Fitting a nanobody to an acidic site

This site poses a mixed chemical problem: aspartates and glutamates lie among asparagines, tyrosines and aliphatic side chains, so a binder must cope with charge, hydrogen bonding and nonpolar surface together. The target is a Streptococcus protein containing a replication initiator A N-terminal domain, and the binder is a nanobody. All structures and binding changes here are computed by a predictive model, not measured.

Target sequence: MTYIFEDNCYYIPKILFQDAYYQDLSIDAIVVYTILKDKQKEVTSKGWIDSEGNIYLAYRLSEMQKMFGVGKKKMINILRMLEEHNLIEREREGVFYGYSLPYRMYINEI

Starting nanobody: QVQLQESGGGLVQPGGSLRLSCAASGFTVSDLIMGWFRQAPGKEREFVAASNWRDGTTNYADSVKGRFTISTDNAKNTVYLQMNSLNSGDTAVYYCAARNGIKSVDLEEKKAQYWGQGTQVTVSS

Structure prediction before any mutation:
Amino acid sequence: MTYIFEDNCYYIPKILFQDAYYQDLSIDAIVVYTILKDKQKEVTSKGWIDSEGNIYLAYRLSEMQKMFGVGKKKMINILRMLEEHNLIEREREGVFYGYSLPYRMYINEI
Amino acid sequence: QVQLQESGGGLVQPGGSLRLSCAASGFTVSDLIMGWFRQAPGKEREFVAASNWRDGTTNYADSVKGRFTISTDNAKNTVYLQMNSLNSGDTAVYYCAARNGIKSVDLEEKKAQYWGQGTQVTVSS
Repeated sequence: MTYIFEDNCYYIPKILFQDAYYQDLSIDAIVVYTILKDKQKEVTSKGWIDSEGNIYLAYRLSEMQKMFGVGKKKMINILRMLEEHNLIEREREGVFYGYSLPYRMYINEI
Repeated sequence: QVQLQESGGGLVQPGGSLRLSCAASGFTVSDLIMGWFRQAPGKEREFVAASNWRDGTTNYADSVKGRFTISTDNAKNTVYLQMNSLNSGDTAVYYCAARNGIKSVDLEEKKAQYWGQGTQVTVSS
């Protein structure tokens, strides 16, 4: 019995293990990236599409902590590692009357 | 492993033109920003031009605007730099660089993932 694809799986890009550029990524960071890539499928119902048509994620840090079951420091460090390896890009949506808006997080395809 | 290979450098007279090419290998499917830096003797490496190959958005250093044109062949993961109206200030080693990215056309030196070996461009009378 051979399965080609299963809907109940995450797919880790092989390049994360084959390319020396990614050699320093922790297993935790690879898993977080993989899951965030999959979350892009869910966000059309949330309207997280910028004016250029790019999908972004706008989860709060606390939401990501719950999603991955990790503490605040670890979550920040994972996101920093992903950003340092060009796996995500973060930009602030803007400042409105002194209030900081949530970050937009773009998941880069590799 | 991703590798970048430049070609097209050489010696040219002031006012002349050159076309540089940079081919990337080892990519499968990716969101790429590719571009060029240059380094003159005794100077820091500086940004020249970049292109976001998904949407074709470009960015140029002020010193080359109107004279240099960056273009891409997305099927081959190749970027080209057409350099016109060359002057002695353009003499440098030109480096191809690439990073993954969706949103930015900025190719900051510290964010570049992959670098070529460099190709010498010399403008002399």

Residues are numbered sequentially along each chain, not by an antibody scheme. Every mutation is in the nanobody, and each mutant is built on and compared with the working design, the best so far.

1. Q: What do you predict for target engagement when Arg99 goes to Leu and Ile102 to Val, both in CDR3?

A: Probably far weaker engagement, with no reliable pose. Arg99 ordinarily hydrogen-bonds to target Asn86 and pairs with Glu89, which a leucine side chain cannot do. Valine also offers less bulk where Ile102 rests against target Asn54 and Asn108. Either loss could be responsible.

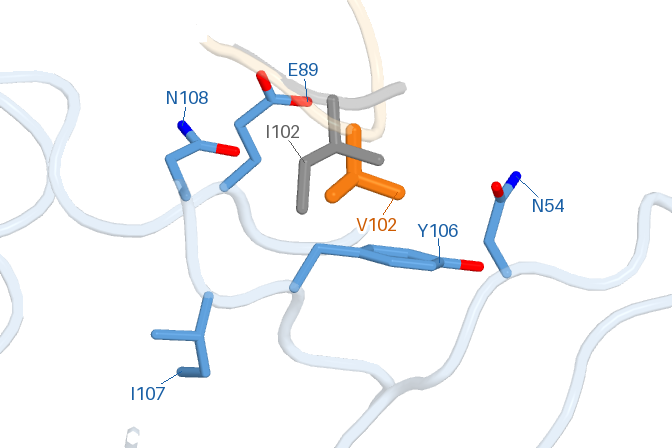
Ile102 to Val near target Asn54, Glu89 and Asn108, with the old side chain gray, the new one orange and target residues blue. Here and below, any dashes link polar atoms that lie close in one sampled model; a bond that most other predictions lack is treated as absent in the text.

2. Q: Should I expect Asn100 to Ala with Gly101 to Glu, in CDR3, to leave binding intact or change it?

A: Expect a change, much for the worse, and no dependable pose. Alanine cannot keep Asn100's hydrogen bond to target Tyr22. Gly101 grazes target Glu89, so a glutamate there may bring repulsion and crowding.

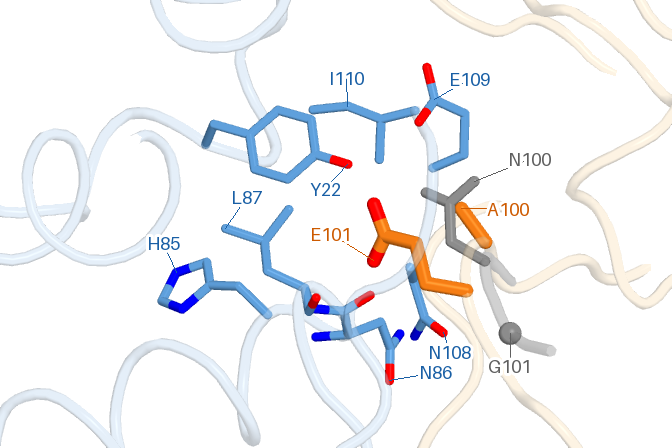
Asn100 to Ala and Gly101 to Glu, overlaid on the earlier pose near target Tyr22, Asn108 and Ile110.

3. Q: Is the interaction likely to be reinforced by Asn100 to Leu and Ser104 to Val in CDR3?

A: Yes, likely reinforced. Leu100 gives up the bond to target Tyr22 but nestles against Asn86, Leu87 and Asn108 as well as Ile110, suggesting that nonpolar bulk suits this spot. Val104 makes a backbone hydrogen bond to target Glu89, which serine only brushed. Both mutations enter the working design.

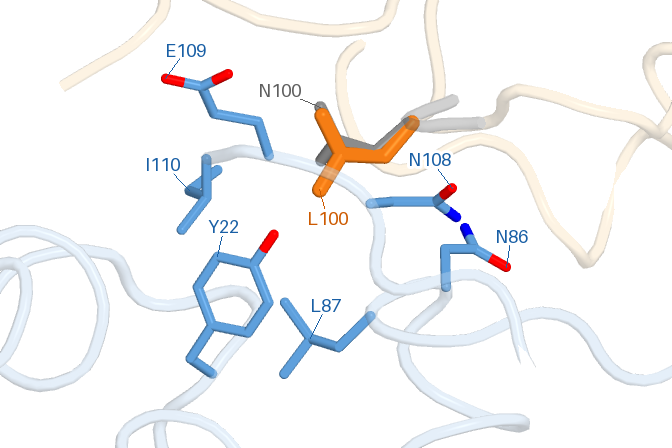
Asn100 to Leu among target Asn86, Leu87, Asn108 and Ile110.

4. Q: Predict the consequence of Lys103 to Arg and Tyr114 to Lys, in CDR3, for engagement.

A: Probably weaker engagement. Lys103 pairs with target Asp50 and Glu52 and lies against Tyr106, whereas arginine turns to Glu89 and Glu91. Lys114 replaces tyrosine's hydrogen bond and packing at target Asp19 with a salt bridge. New charge pairs apparently do not repay what is lost.

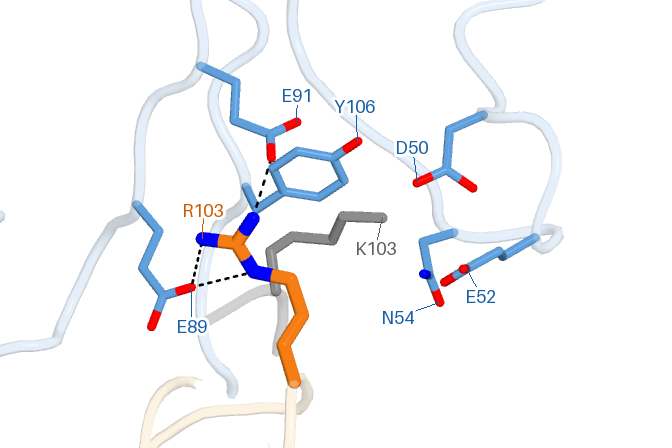
Lys103 to Arg with target Asp50, Glu52, Glu89, Glu91 and Tyr106.

5. Q: Should binding survive Val29 to Ala in CDR1 with Gly101 to Asp unchanged?

A: No, it is predicted to worsen sharply, leaving no trustworthy pose. Val29 only skims target Glu109 and Ile110. The likelier culprit is another acid placed near target Glu89, though the pairing prevents a firm verdict.

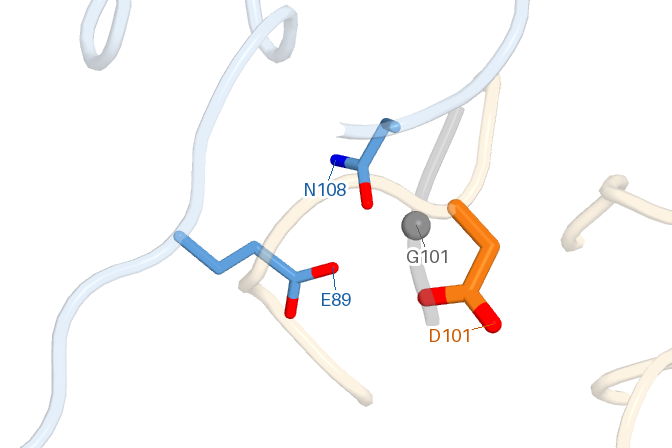
Gly101 to Asp, overlaid on the earlier pose beside target Glu89 and Asn108.

6. Q: Are Lys103 to Arg and Gln113 to Asn, in CDR3, likely to reinforce the interaction?

A: No, it is likely badly undermined, and the pose is uncertain. Gln113 lies against target Tyr21 and hydrogen-bonds to Tyr22 and Asn86; the shorter asparagine may fall short. Arginine again puts Lys103's salt bridges at risk.

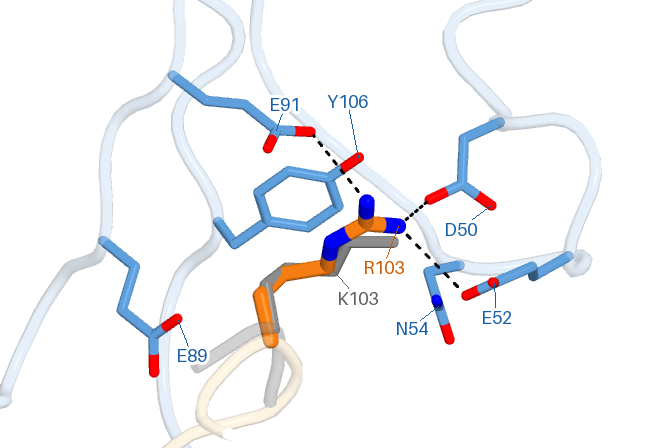
Lys103 to Arg near target Asp50, Glu52 and Tyr106.

7. Q: How will Ile102 to Pro and Gln113 to Met affect engagement?

A: Probably far weaker engagement, without a credible pose. Ile102's backbone hydrogen-bonds to target Glu89 and Asn108, and proline has no backbone NH to offer. Methionine roughly matches glutamine's length but lacks the amide that binds target Tyr22 and Asn86.

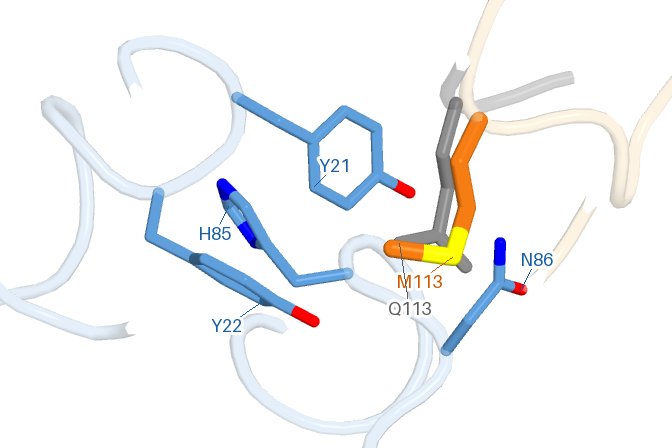
Gln113 to Met near target Tyr21, Tyr22 and Asn86.

8. Q: Should I expect Val104 to Lys with Gln113 to Arg to preserve binding or alter it?

A: Expect it to worsen greatly, with no reliable pose. Positive charge seems attractive for an acidic target, but arginine may fit poorly between target Tyr21, Tyr22 and Asn86, and lysine may unsettle Val104's backbone bond to target Glu89.

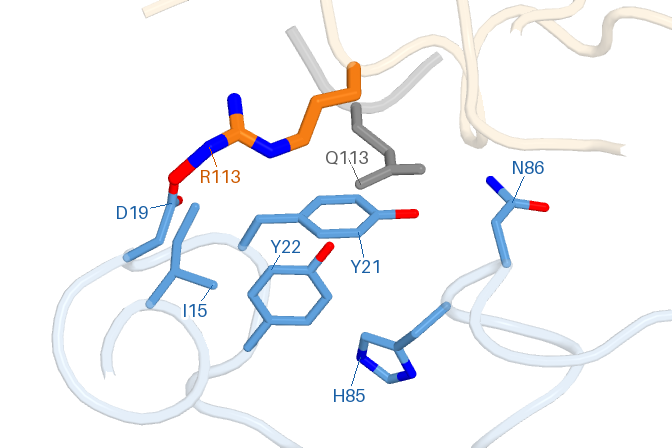
Gln113 to Arg near target Asp19, Tyr21, Tyr22 and Asn86.

9. Q: Is the interaction likely to be strengthened by Asp31 to Asn in CDR1 and Asp55 to Arg in CDR2?

A: Yes, likely strengthened. Asp31 hydrogen-bonds to target Glu109 but holds a like charge close to it; neutral Asn31 touches only lightly. Arg55 reaches target Glu52 for a salt bridge, where aspartate had no lasting contact. Better charge matching plausibly outweighs some lost Leu100 packing. Both mutations are kept.

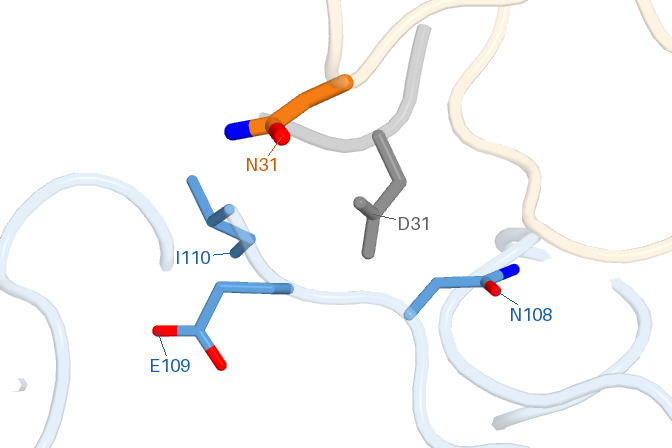
Asp31 to Asn beside target Asn108, Glu109 and Ile110.

10. Q: Predict the effect on engagement of Arg99 to Pro with Ile102 to Arg.

A: Probably far weaker engagement, and no pose can be trusted. Proline removes Arg99's hydrogen bond to target Asn86 and constrains the loop. Arginine puts a long, charged chain where Ile102 fits against target Asn54, Tyr106 and Asn108. Either could dislodge CDR3.

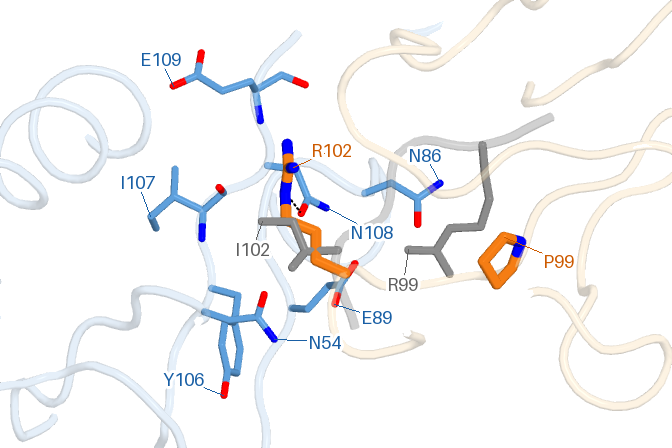
Arg99 to Pro and Ile102 to Arg near target Asn54, Asn86, Tyr106 and Asn108.

11. Q: Will Arg55 to Ser and Tyr114 to Gly leave binding intact or change it?

A: The prediction is a change for the worse. Ser55 cannot form the salt bridge to target Glu52, and Gly114 loses tyrosine's hold on target Asp19 and Tyr21. Binder Arg99 picks up a salt bridge to target Glu89, apparently too little compensation.

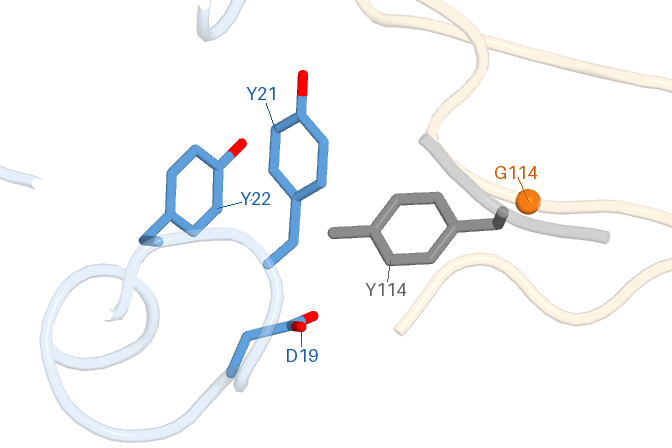
Tyr114 to Gly near target Asp19, Tyr21 and Tyr22.

12. Q: Are Asn31 to Tyr, Leu100 to Ile and Tyr114 to Phe likely to reinforce the interaction?

A: No, it is likely severely undermined. Tyr31 finds no steady partner, while Ile100 still meets target Ile110 and adds Asn108. Phe114 lacks the hydroxyl that bonds to target Asp19 and only grazes the surface. That loss is a plausible cause, but three mutations share the blame.

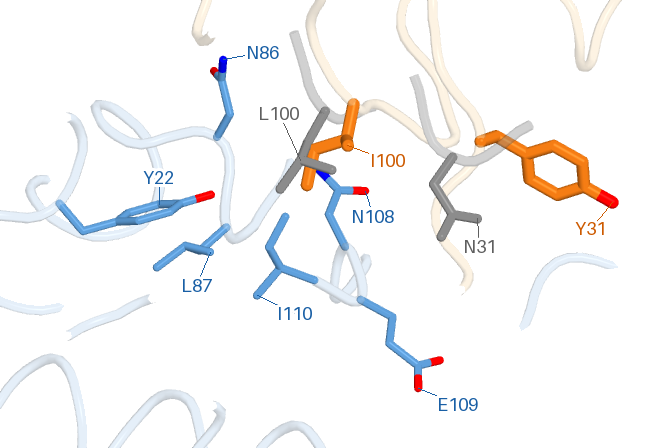
Leu100 to Ile and Asn31 to Tyr near target Asn108, Glu109 and Ile110.

13. Q: What follows for engagement from Arg55 to Ser with Gly101 to Glu?

A: Probably far weaker engagement, with no settled pose. Serine forfeits the salt bridge to target Glu52, and glutamate again brings negative charge near target Glu89. Every mutant with an acid at 101 has fared this way, though each carries a second mutation.

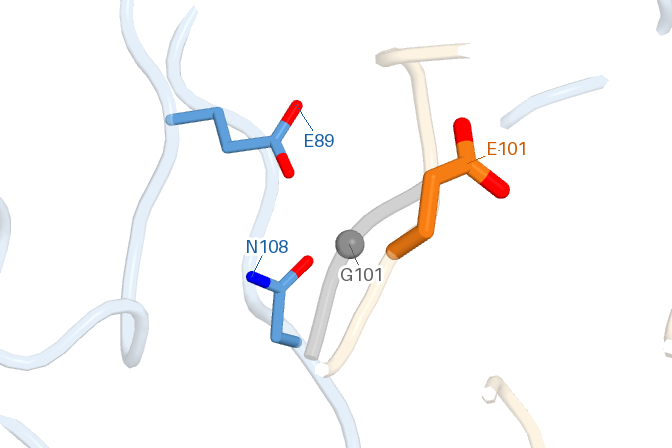
Gly101 to Glu beside target Glu89 and Asn108.

14. Q: Should I expect Val29 to Phe, Asn52 to Leu in CDR2 and Leu107 to Phe in CDR3 to change binding?

A: Expect it to stay about the same. Phe29 gains packing against target Ile15 and Ile110, while binder positions 52 and 107 remain out of steady contact. Arg55 loses target Glu52 and Ile102 loses target Asn108, so gains and losses may cancel. The working design stands.

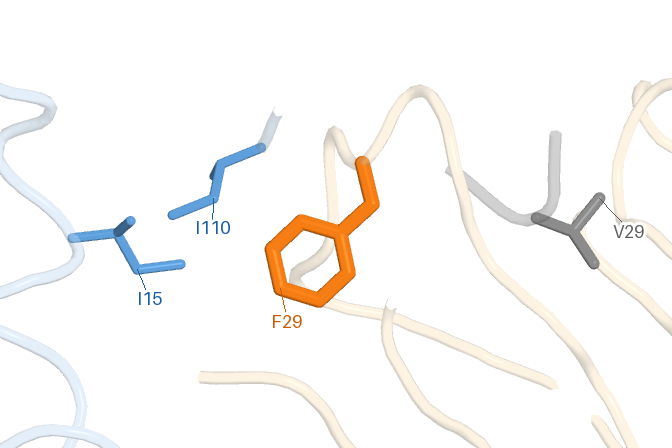
Val29 to Phe near target Ile15 and Ile110, with the old binder overlaid on the new pose.

15. Q: Is the interaction likely to be reinforced by Leu100 to Asn and Tyr114 to Glu?

A: No, likely greatly undermined. Asn100 trades packing against target Ile110 for a hydrogen bond to Glu109's backbone. Glu114 sets a negative charge beside target Asp19, which probably repels it. Binder Lys111 also loses its bonds to target Glu83 and Asn86.

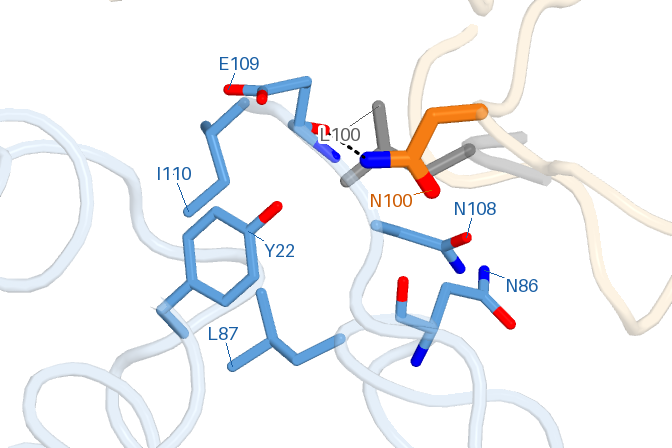
Leu100 to Asn near target Asn86, Glu109 and Ile110.

16. Q: Predict the consequence of Gln113 to Phe and Tyr114 to Lys for engagement.

A: Probably far weaker engagement. Phe113 still rests on target Tyr21 but cannot hydrogen-bond to Tyr22 or Asn86. Lys114 pairs with target Asp19 yet loses the ring's packing, and Lys111 again lets go. This stretch seems to need its specific hydrogen bonds.

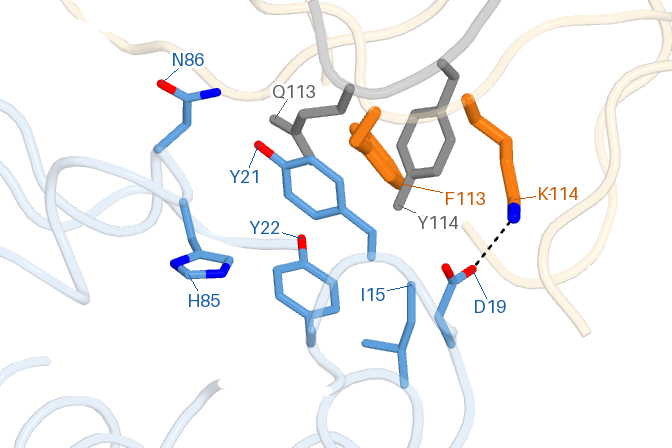
Gln113 to Phe and Tyr114 to Lys near target Asp19, Tyr21, Tyr22 and Asn86.

17. Q: Should I expect Val29 to Phe and Leu32 to Tyr in CDR1, with Leu107 to Phe, to leave binding intact or change it?

A: Expect a change for the better. Neither phenylalanine makes steady contact, and Tyr32 only brushes target Tyr22 and Ile110, so direct contacts explain little. Leu100 regains packing against target Asn86 and Asn108, hinting at an indirect effect on the loops. All three mutations are kept.

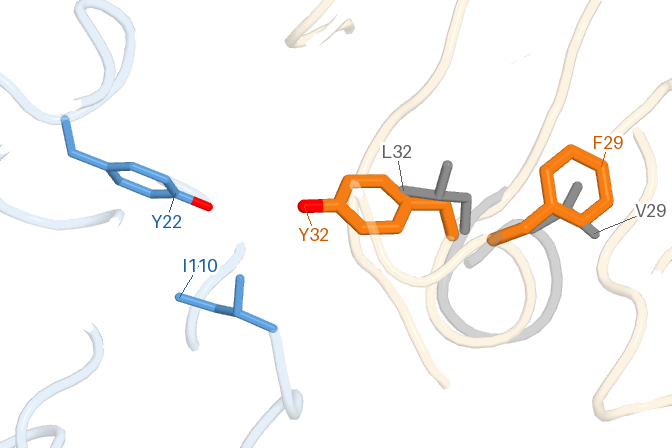
Leu32 to Tyr and Val29 to Phe near target Tyr22 and Ile110.

Mutant 17 is the best design overall, with a confidently modelled interface and predicted binding far better than the start. It carries Phe29, Asn31, Tyr32, Arg55, Leu100, Val104 and Phe107.

Final sequence: QVQLQESGGGLVQPGGSLRLSCAASGFTFSNYIMGWFRQAPGKEREFVAASNWRRGTTNYADSVKGRFTISTDNAKNTVYLQMNSLNSGDTAVYYCAARLGIKVVDFEEKKAQYWGQGTQVTVSS

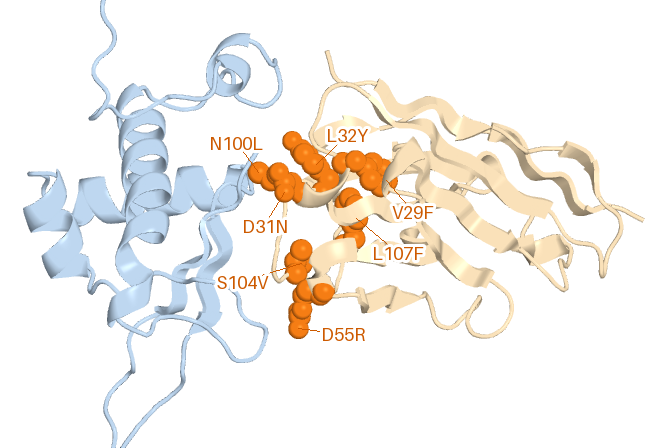
The final complex, with the target pale blue, the binder pale orange and side chains that differ from the start as orange spheres.

The predictions favor an interface carried by CDR3. They favor leucine at 100 against target Leu87 and Ile110, glycine at 101, and Ile102 and Val104 with their backbones bonded to target Glu89. Positive charge suits particular places: Lys103 facing target Asp50 and Glu52, and Arg55 facing Glu52. Neutral Asn31 is favored beside target Glu109. Binder Arg99, Lys111 and Gln113 supply hydrogen bonds around target Asn86, while Tyr114 offers both ring and hydroxyl to target Asp19.

The predictions disfavor acids at 101 or 114, prolines at 99 or 102, arginine at 103, and every tested replacement of Gln113 or Tyr114. Because the mutations always come in groups, these preferences for single positions remain inferences.